# Reading an interface on immunity protein 50, one replacement at a time

The target is immunity protein 50 from Streptomyces, possibly a single domain of it. Immunity proteins typically protect bacteria from toxins made by their own kind.

Target sequence: MQIKCETWVPSHETRMLDLADIPLVYRDAKESASPTFTWNDLGDEVLIVVVGDDYSTVTLMREDTFYNLAISDSVDMREIQVSGDIAMWPEGQVLPRELGLEVLLRVPDVESLVREYRWEEQ

The binder is a 67-residue minibinder whose helices 1 and 2 both face the target.

Starting design: NALATLYQSAFPFKFFLTGFIEAVEKVVVQGSDDWDEVEAKGKLAVKAGKKLIKAEKDFIAELKKKQ

This is the structural model for those sequences.
């Protein structure tokens, strides 16, 4: 199983990572490069993790619908960097940095992720 | 919050559209024969685009409610 690691700043670069490499690469990732980690990006279910210096976000696409992992109901808006762009994100869906890694390491078990975490449709 | 949905839906569209364009480049410019990647990324970009269009419509509807 491989994870696609992309950095978007200063230019778009792509690496394929084996499972054993993911924790080190994830923890070394810098927001200045706008890193994303993607599982199964050619498939029917796709998981995308955006990594900032002190935050992460998790997006799951399944059954033609996109969901974000949420840790609270807060709808206050926060600026984050997503794939090289500034985006406004609900604060309740801006996660601790390490939660993104925890989720990423649980692929391909999407059913456990759906069962154990709270998902909000985009 | 319709505005949040608009921002959030633009991200997957950019992501998959970029991937589709790169897949096409591998075939057209670099001589790859991986048409399955082109088709898969194209389908994902279309799904994300449909979500973006819905988010735009919902945002406009929310603006009209607040008049």
């Amino acid at each position: 199983m491989q994870i696609k690691c992309e950095t978007w700043v200063p230019s778009h670069e792509t690496r394929m990572l084996d499972l054993a490499d993911i924790p080190l690469v994830y923890r070394d990732a810098k927001e200045s490069a706008s890193p994303t980690f993607t599982w199964n990006d050619l498939g029917d279910e796709v998981l995308i993790v955006v990594v900032g210096d002190d935050y992460s976000t998790v997006t799951l696409m399944r059954e033609d619908t996109f969901y974000n992992l949420a840790i609270s109901d807060s709808v206050d808006m926060r600026e984050i960097q997503v794939s090289g762009d500034i985006a406004m994100w609900p604060e309740g869906q801006v996660l601790p940095r390490e939660l993104g890694l925890e989720v990423l390491l649980r692929v391909p078990d999407v059913e456990s992720l759906v069962r154990e975490y709270r998902w909000e449709e985009q | 919050n319709a505005l949040a949905t608009l921002y959030q839906s633009a991200f997957p569209f950019k992501f998959f559209l970029t991937g589709f364009i790169e897949a096409v480049e591998k075939v057209v410019v670099q001589g790859s024969d991986d048409w399955d990647e082109v088709e898969a990324k194209g389908k994902l970009a279309v799904k994300a685009g449909k979500k973006l269009i819905k988010a735009e419509k919902d945002f406009i509807a929310e603006l009209k409610k607040k008049q």

Every structure and outcome below is computed, by comparing interfaces built by a structure prediction model, and none is measured.

In the starting model, helix 1 lies across the target's strands. The binder's Phe11, Phe15 and Phe16 meet a largely nonpolar surface that includes the target's Ile48, Val50 and Phe66. The binder's Lys14 pairs with the target's Asp85, and its Gln8 hydrogen-bonds to the target's Gln93. Helix 2 adds a second edge, where the binder's Lys47 pairs with the target's Asp64 and its Lys51 reaches the target's Gln122. Each variant below changes the template, meaning the best design so far. A variant that ranks above the template replaces it.

## Ser9Asp

Ser9 sits on helix 1, at the margin of the interface, with only a slight touch on the target's Gln122. The replacement swaps a small polar side chain for a negatively charged one. The predicted effect is neutral, and the template stays. Asp9 is not placed clearly enough to assign it any contact, so the model offers no reason beyond the position's light involvement.

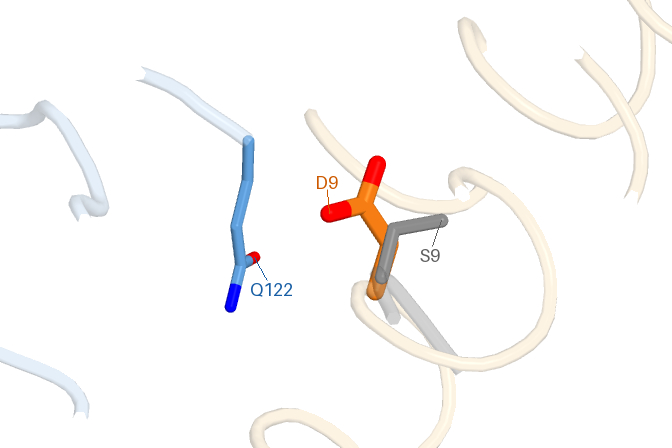
Ser9Asp beside the target's Gln122, with the old side chain in gray, the new one in orange and the target's residues in blue. Throughout, dashed lines are the polar contacts of just the one model drawn; the text counts only contacts that most of the models share.

## Tyr7Gln and Leu44Tyr

Tyr7, on helix 1, rests against the target's Ala87 and Met88. Leu44, on helix 2, covers the target's Met61. This variant changes both, and it ranks level with the template, which is kept. Gln7 retains only Met88, while Tyr44 touches Val46 and Met61 and its side chain hydrogen-bonds to the backbone of the target's Gly43. A loss at one site may offset a gain at the other, but the pair cannot be separated.

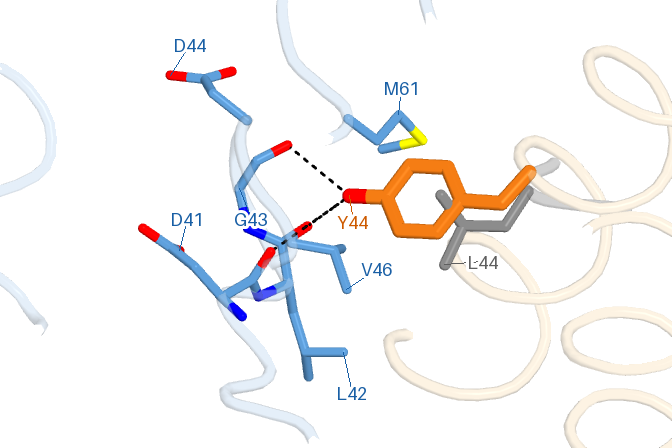
Leu44Tyr near the target's Leu42, Gly43, Val46 and Met61.

## Glu22Asp and Lys51Arg

Glu22, on helix 1, hydrogen-bonds to the target's His12. Lys51, on helix 2, lies along the target's Gln122 and hydrogen-bonds to its backbone. Both replacements preserve charge. The variant is expected to bind about as well as the template, which stays in place. Asp22 keeps the His12 bond, and Arg51 keeps its Gln122 contacts while adding Phe66 and a salt bridge with the target's Glu121. Conserving charge at both sites probably explains why so little changes.

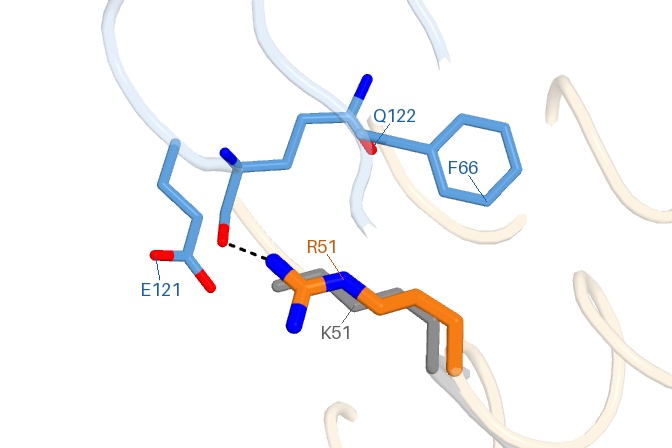
Lys51Arg near the target's Phe66, Glu121 and Gln122.

## Tyr7Phe and Gln8Ser

These neighbors sit on helix 1. Tyr7 touches the target's Ala87 and Met88, while Gln8 lies against Trp89 and Gln122 and hydrogen-bonds to Gln93. The variant removes Tyr7's hydroxyl and shortens residue 8. In the prediction it comes out neither ahead nor behind, so the template is unchanged. Neither new side chain is positioned with enough certainty to describe its contacts, and the model does not explain the tie.

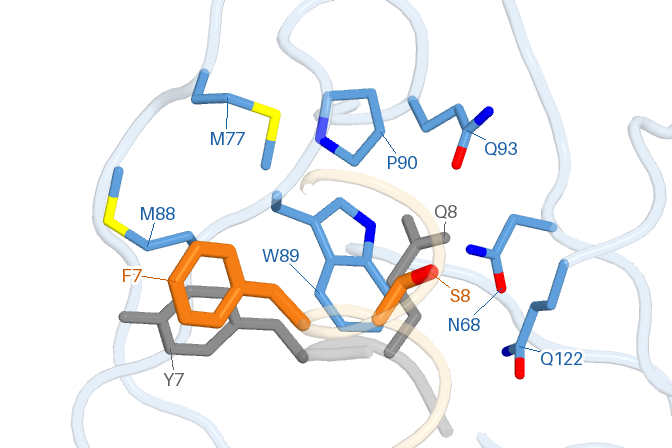
Tyr7Phe and Gln8Ser near the target's Met88, Trp89, Gln93 and Gln122.

## Phe15Ser

Phe15 occupies the middle of helix 1, where its ring meets the target's Glu6, Trp8, Thr38 and Ile48. The replacement puts a small polar side chain in place of a large aromatic one. The predicted effect is strongly positive, and this variant becomes the template. Ser15 hydrogen-bonds to the target's Glu6. Nearby, the binder's Phe11 moves from Ile48 and Val50 toward Asp85 and Ala87, and Gln8 gains a hydrogen bond to Asn68. The likely reason is size: a full aromatic ring may be too bulky here.

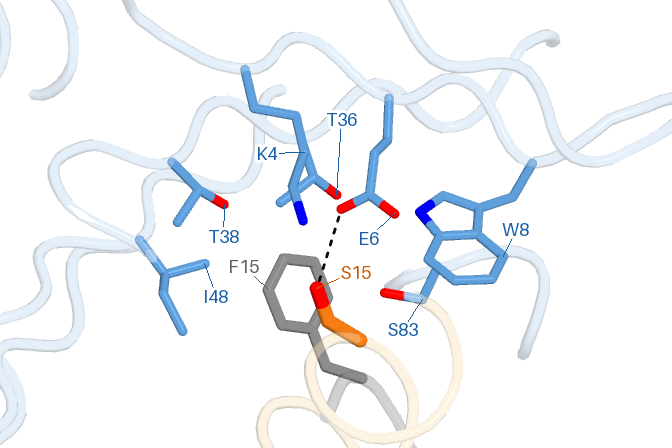
Phe15Ser near the target's Glu6, Trp8, Thr38 and Ile48.

## Ser9Asp on the Ser15 template

The same replacement at position 9 is now made beside Ser15. Ser9 still only grazes the target's Gln122. This time the variant ranks far lower, and the template stands. Asp9 has the same marginal contact, while the binder's Phe11 returns to Ile48 and Val50 and gives up Asp85 and Ala87. These shifts do not clearly account for so large a drop, or for the earlier tie.

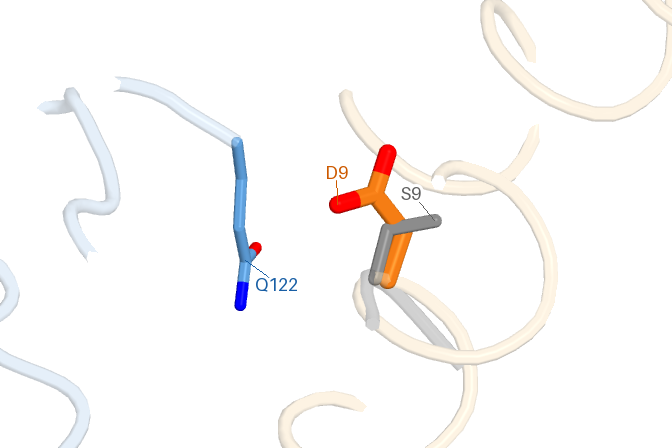
Ser9Asp near the target's Gln122, in the template carrying Ser15.

## Gln8Ser and Glu22Gln

In this template, Gln8 hydrogen-bonds to the target's Asn68 and Gln93 and lies against Trp89 and Gln122. Glu22 hydrogen-bonds to His12. The variant shortens the first side chain and neutralizes the second. It is expected to be a weaker binder, so the template is retained. Ser8 holds on to Asn68 and Gln122 but loses Gln93 and Trp89, while Gln22 keeps its His12 bond. The shorter reach of serine is a plausible cause, though the variant cannot isolate it.

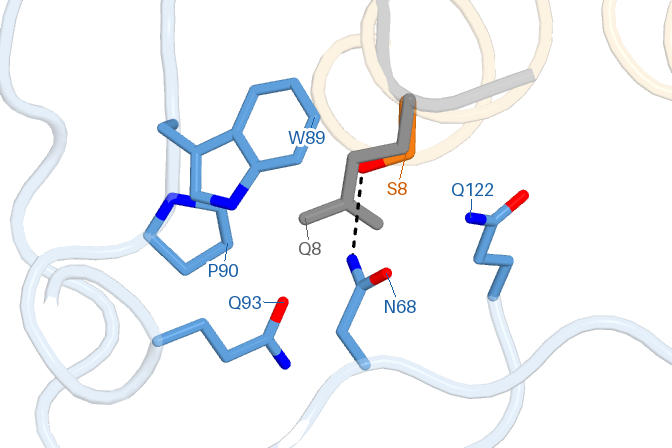
Gln8Ser near the target's Asn68, Trp89, Gln93 and Gln122.

## Glu22Asp and Glu37Phe

Glu22 hydrogen-bonds to the target's His12 from helix 1, and Glu37 rests on the target's Leu42 from helix 2. One replacement shortens an acid; the other turns an acid into an aromatic. Together they are expected to hurt badly, and the template does not change. Neither new residue holds a lasting contact, and the binder's Lys41 loses its salt bridge with the target's Asp41. That lost charge pairing may contribute, but the two replacements share the blame.

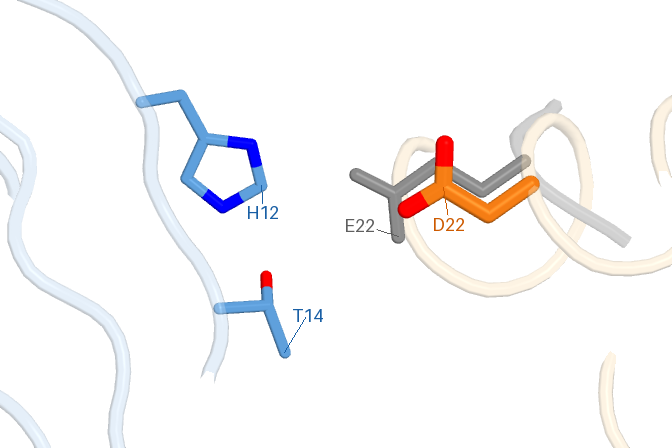
Glu22Asp near the target's His12 and Thr14.

## Gln8Leu

Here Gln8 changes alone. It has hydrogen bonds to the target's Asn68 and Gln93, and contacts with Trp89 and Gln122. Leucine is of similar size but nonpolar. The variant falls far behind in the prediction, and the template remains. Leu8 still lies against Trp89 and Gln122 and adds Pro90, but it cannot form either hydrogen bond. Losing that polar pairing is the likely cost, since nonpolar contact is maintained.

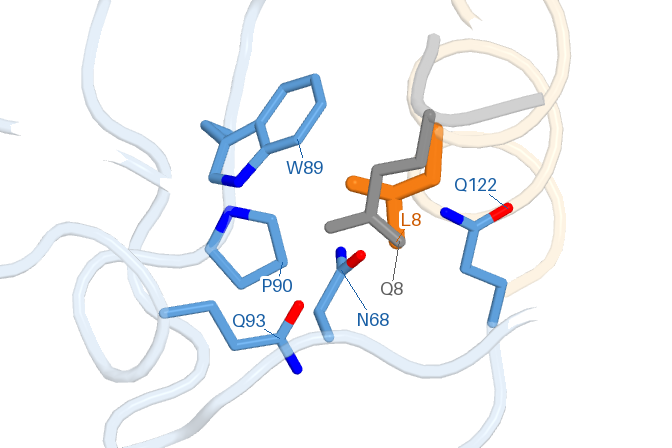
Gln8Leu near the target's Asn68, Trp89, Pro90, Gln93 and Gln122.

## Thr5Ile and Glu37Val

Thr5, near the start of helix 1, touches the target's Gln122, and Glu37 on helix 2 touches Leu42. Both become branched nonpolar residues. The predicted effect is negative, so the template holds. Ile5 loses its contact, whereas Val37 keeps Leu42. Elsewhere, the binder's Glu22 loses its hydrogen bond to His12. Swapping polar side chains for nonpolar ones near the edge may be unhelpful, but neither replacement is tested alone.

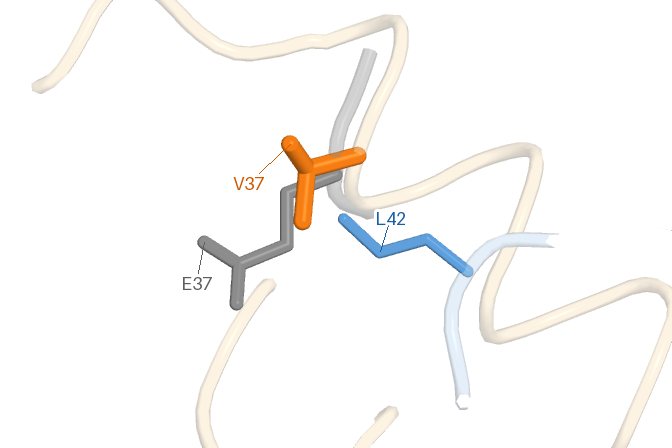
Glu37Val near the target's Leu42.

## Ala48Asp

Ala48 is a small residue on helix 2 that lightly brushes the target's Phe66. The replacement introduces a negative charge. This variant ranks far below the template, which is carried on. Asp48 has no clearly modelled position. A charged group beside a nonpolar aromatic ring is a poor match, which probably explains the result.

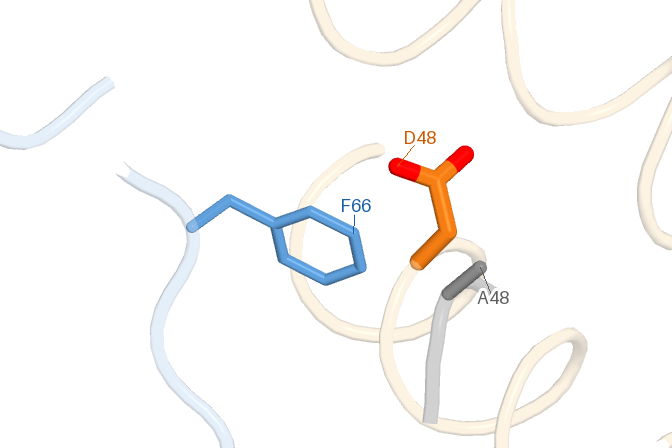
Ala48Asp near the target's Phe66.

## Tyr7Leu and Lys51Leu

Tyr7 lies against the target's Ala87 and Met88. Lys51 touches Phe66 and Gln122 and hydrogen-bonds to the backbone of Gln122. Leucine replaces both. The variant is expected to bind less well, and the template is kept. Leu7 has no lasting contact, and Leu51 keeps both neighbors but not the hydrogen bond. Loss of polar pairing at position 51 may matter, as may the lost aromatic at position 7; the pair leaves this open.

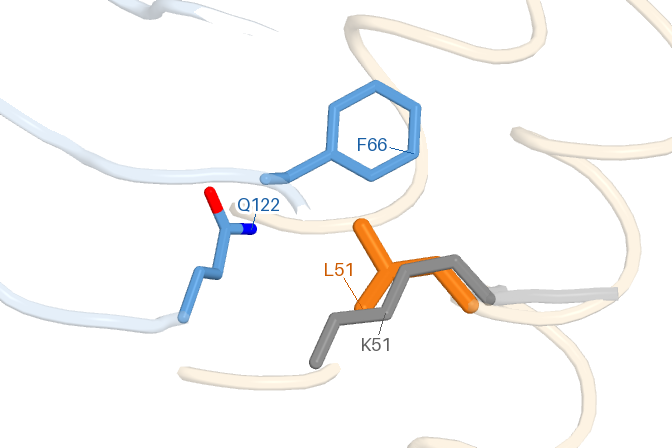
Lys51Leu near the target's Phe66 and Gln122.

## Ala10Asp and Pro12Thr

Both positions are on helix 1. Ala10 makes no lasting contact, while Pro12 touches the target's Ile48 and Phe66. The variant comes out plainly ahead in the prediction and becomes the template. Thr12 keeps Phe66, and the binder's Phe11 again covers Ile48 and Val50. Asp10 sits near the target's Asp85, a like charge that would not be expected to help. Proline fits poorly within a helix, so removing it may be useful, but the two replacements are never separated.

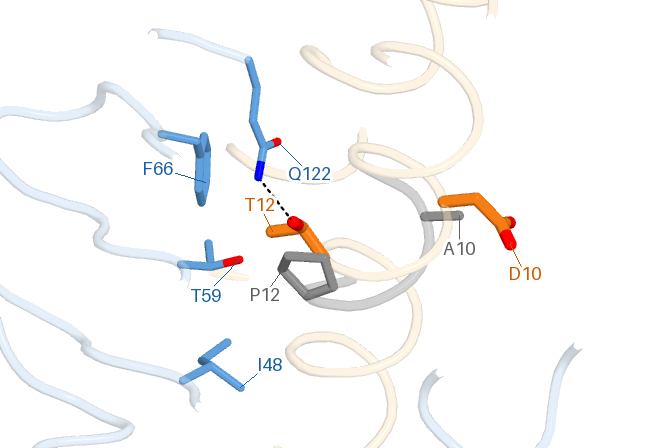
Ala10Asp and Pro12Thr near the target's Ile48, Thr59, Phe66 and Gln122.

## Ser9Lys

Position 9 changes again, now from serine to a long, positively charged residue. Ser9 still has only its faint contact with the target's Gln122. The variant ranks lower, and the template persists. Lys9 actually gains contact: it lies along Gln122, and its side chain hydrogen-bonds to the backbone there. Meanwhile the binder's Leu3 loses Met77 and Thr5 loses Gln122. Those losses may outweigh the gain.

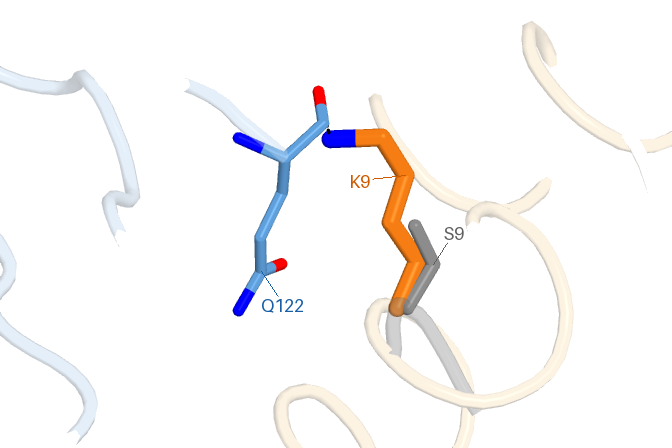
Ser9Lys near the target's Gln122.

## Phe11Ile and Ala40Ile

Phe11, on helix 1, covers the target's Ile48, Val50, Val82 and Trp89. Ala40, on helix 2, just reaches Leu42. Isoleucine replaces both. The predicted effect is strongly negative, and the template survives. Ile11 keeps only Val82, while Ile40 settles more fully against Leu42. The smaller side chain at position 11 probably covers too little of the nonpolar surface, though Ala40Ile could also contribute.

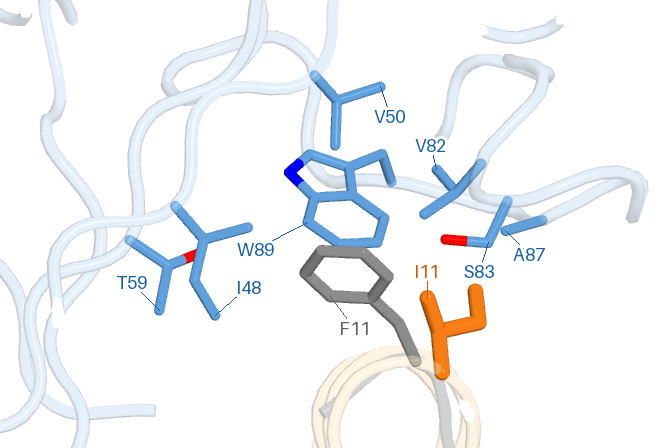
Phe11Ile near the target's Ile48, Val50, Val82 and Trp89.

## Glu22Asp alone

In this template, Glu22 hydrogen-bonds to the target's Thr14 but also lies near the like-charged Glu6. Aspartate keeps the charge on a shorter side chain. The variant is predicted to perform about the same, so the template stays put. Asp22 remains near Glu6 without the Thr14 bond, while the binder's Thr18 gains His12. Keeping the same charge may be why the change matters so little.

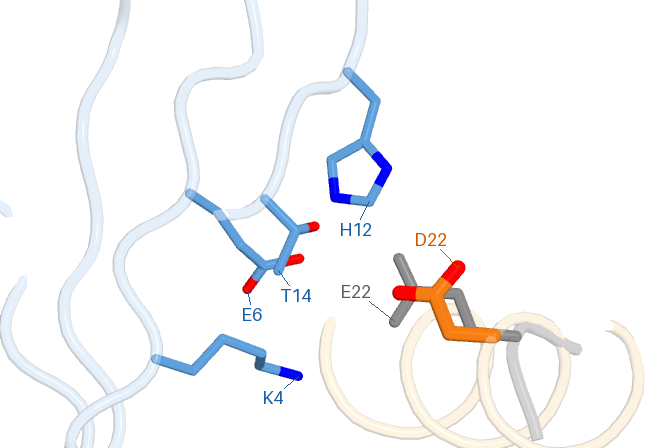
Glu22Asp near the target's Lys4, Glu6, His12 and Thr14.

## Leu3Phe and Gly19Lys

Leu3, at the start of helix 1, touches the target's Met77. Gly19, farther along, comes only marginally near Lys4. The variant enlarges both, and it is expected to be a much weaker binder; the template is unaffected. Phe3 loses Met77. Lys19 takes up contact with Trp8 and hydrogen-bonds to the backbone of Ser83, both previously partners of the binder's Lys14. The new lysine may compete with the old one, but Leu3Phe is not ruled out as a cause.

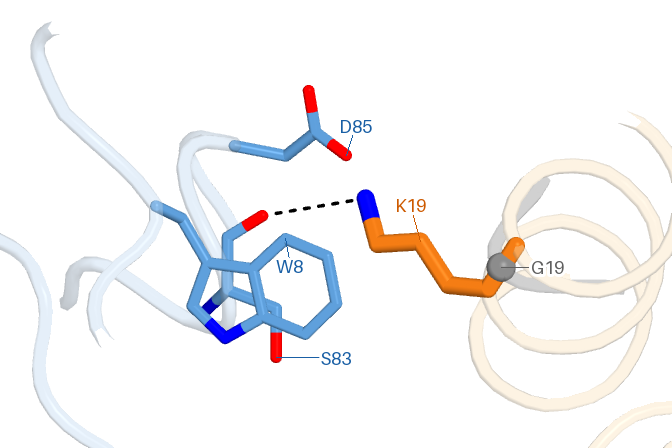
Gly19Lys near the target's Trp8, Ser83 and Asp85, with the old binder laid onto the new pose.

## Ser15Ile

Position 15 returns, this time going from serine to a medium-sized nonpolar residue. Ser15 now makes only slight contact with the target's Ile48 and Ser83. The replacement is expected to help, by a plain margin, and the variant becomes the template. Ile15 lies against Trp8 and Ile48, and the binder's Glu22 gains a salt bridge with Lys4, although Gln8 loses its bond to Asn68. Isoleucine probably restores nonpolar contact without the bulk of the original phenylalanine.

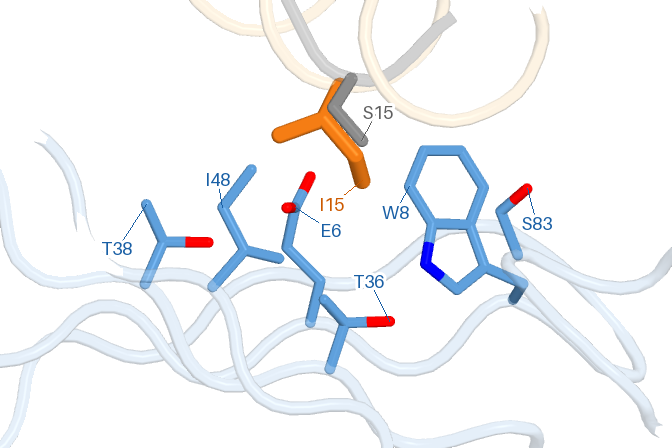
Ser15Ile near the target's Glu6, Trp8, Thr38, Ile48 and Ser83.

## Thr12Phe

Thr12 touches the target's Phe66 from helix 1. The replacement is a large aromatic. This variant ranks below the template, which is not replaced. Phe12 meets Thr59, Phe66 and Gln122, so it gains contact of its own, yet the binder's Thr5 loses Gln122 and Phe11 loses Trp89. The larger ring may crowd its neighbors.

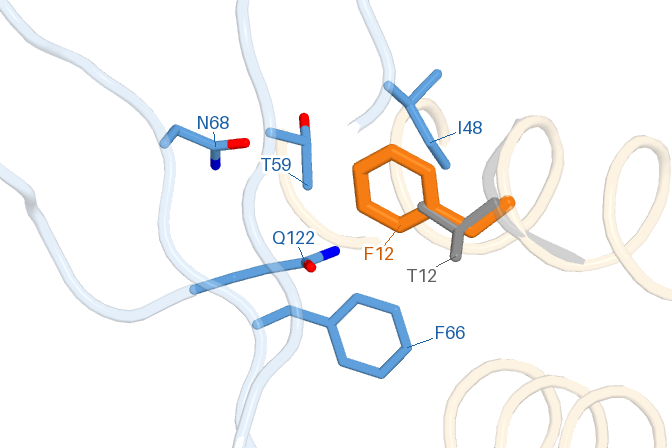
Thr12Phe near the target's Ile48, Thr59, Phe66 and Gln122.

## The final design

The best design is the variant with Ile15, which also carries Asp10 and Thr12. It is predicted to rank far above the starting design.

Final design: NALATLYQSDFTFKIFLTGFIEAVEKVVVQGSDDWDEVEAKGKLAVKAGKKLIKAEKDFIAELKKKQ

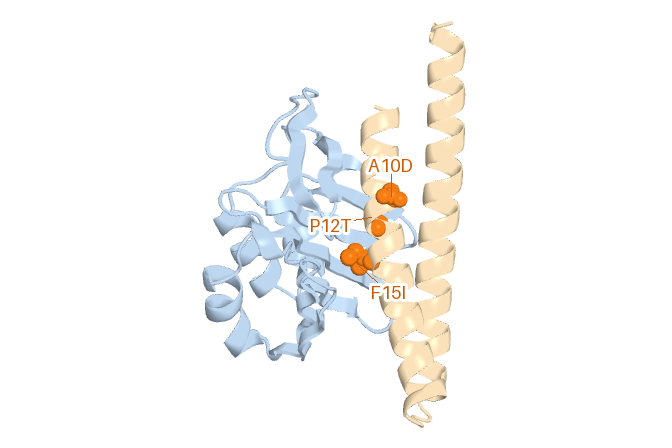
The whole final complex, with the target in pale blue, the binder in pale orange and the side chains that differ from the start as orange spheres.

## What this target wants from a binder

The predictions favor a helix 1 that lays nonpolar side chains of fitted size over the target's strands. Position 15 teaches this best: serine outranks phenylalanine, and isoleucine then outranks serine, so moderate nonpolar bulk suits the surface around Trp8 and Ile48. Position 11 appears to want its phenylalanine, though isoleucine there was tried only alongside a second change. At position 12, threonine is preferred to phenylalanine, while its advantage over proline is tied to Ala10Asp.

Polar partners matter at the rim. Position 8 wants a side chain that can hydrogen-bond near Asn68 and Gln93; leucine alone is costly there. Position 22 accepts either acid. Position 51 tolerates lysine or arginine, and leucine is doubtful. Lys14, facing Asp85, and Lys47, facing Asp64, look well matched in charge, but neither was changed.

The predictions advise against a negative charge at position 48, beside Phe66. At position 9 neither charge ever helps, so small, neutral serine is the safer choice. Positions 3, 5, 7, 19, 37, 40 and 44 changed only in company, so their lessons remain tentative. More broadly, added contact is no guarantee of a better rank: Lys9 and Phe12 both gain neighbors and still fall behind.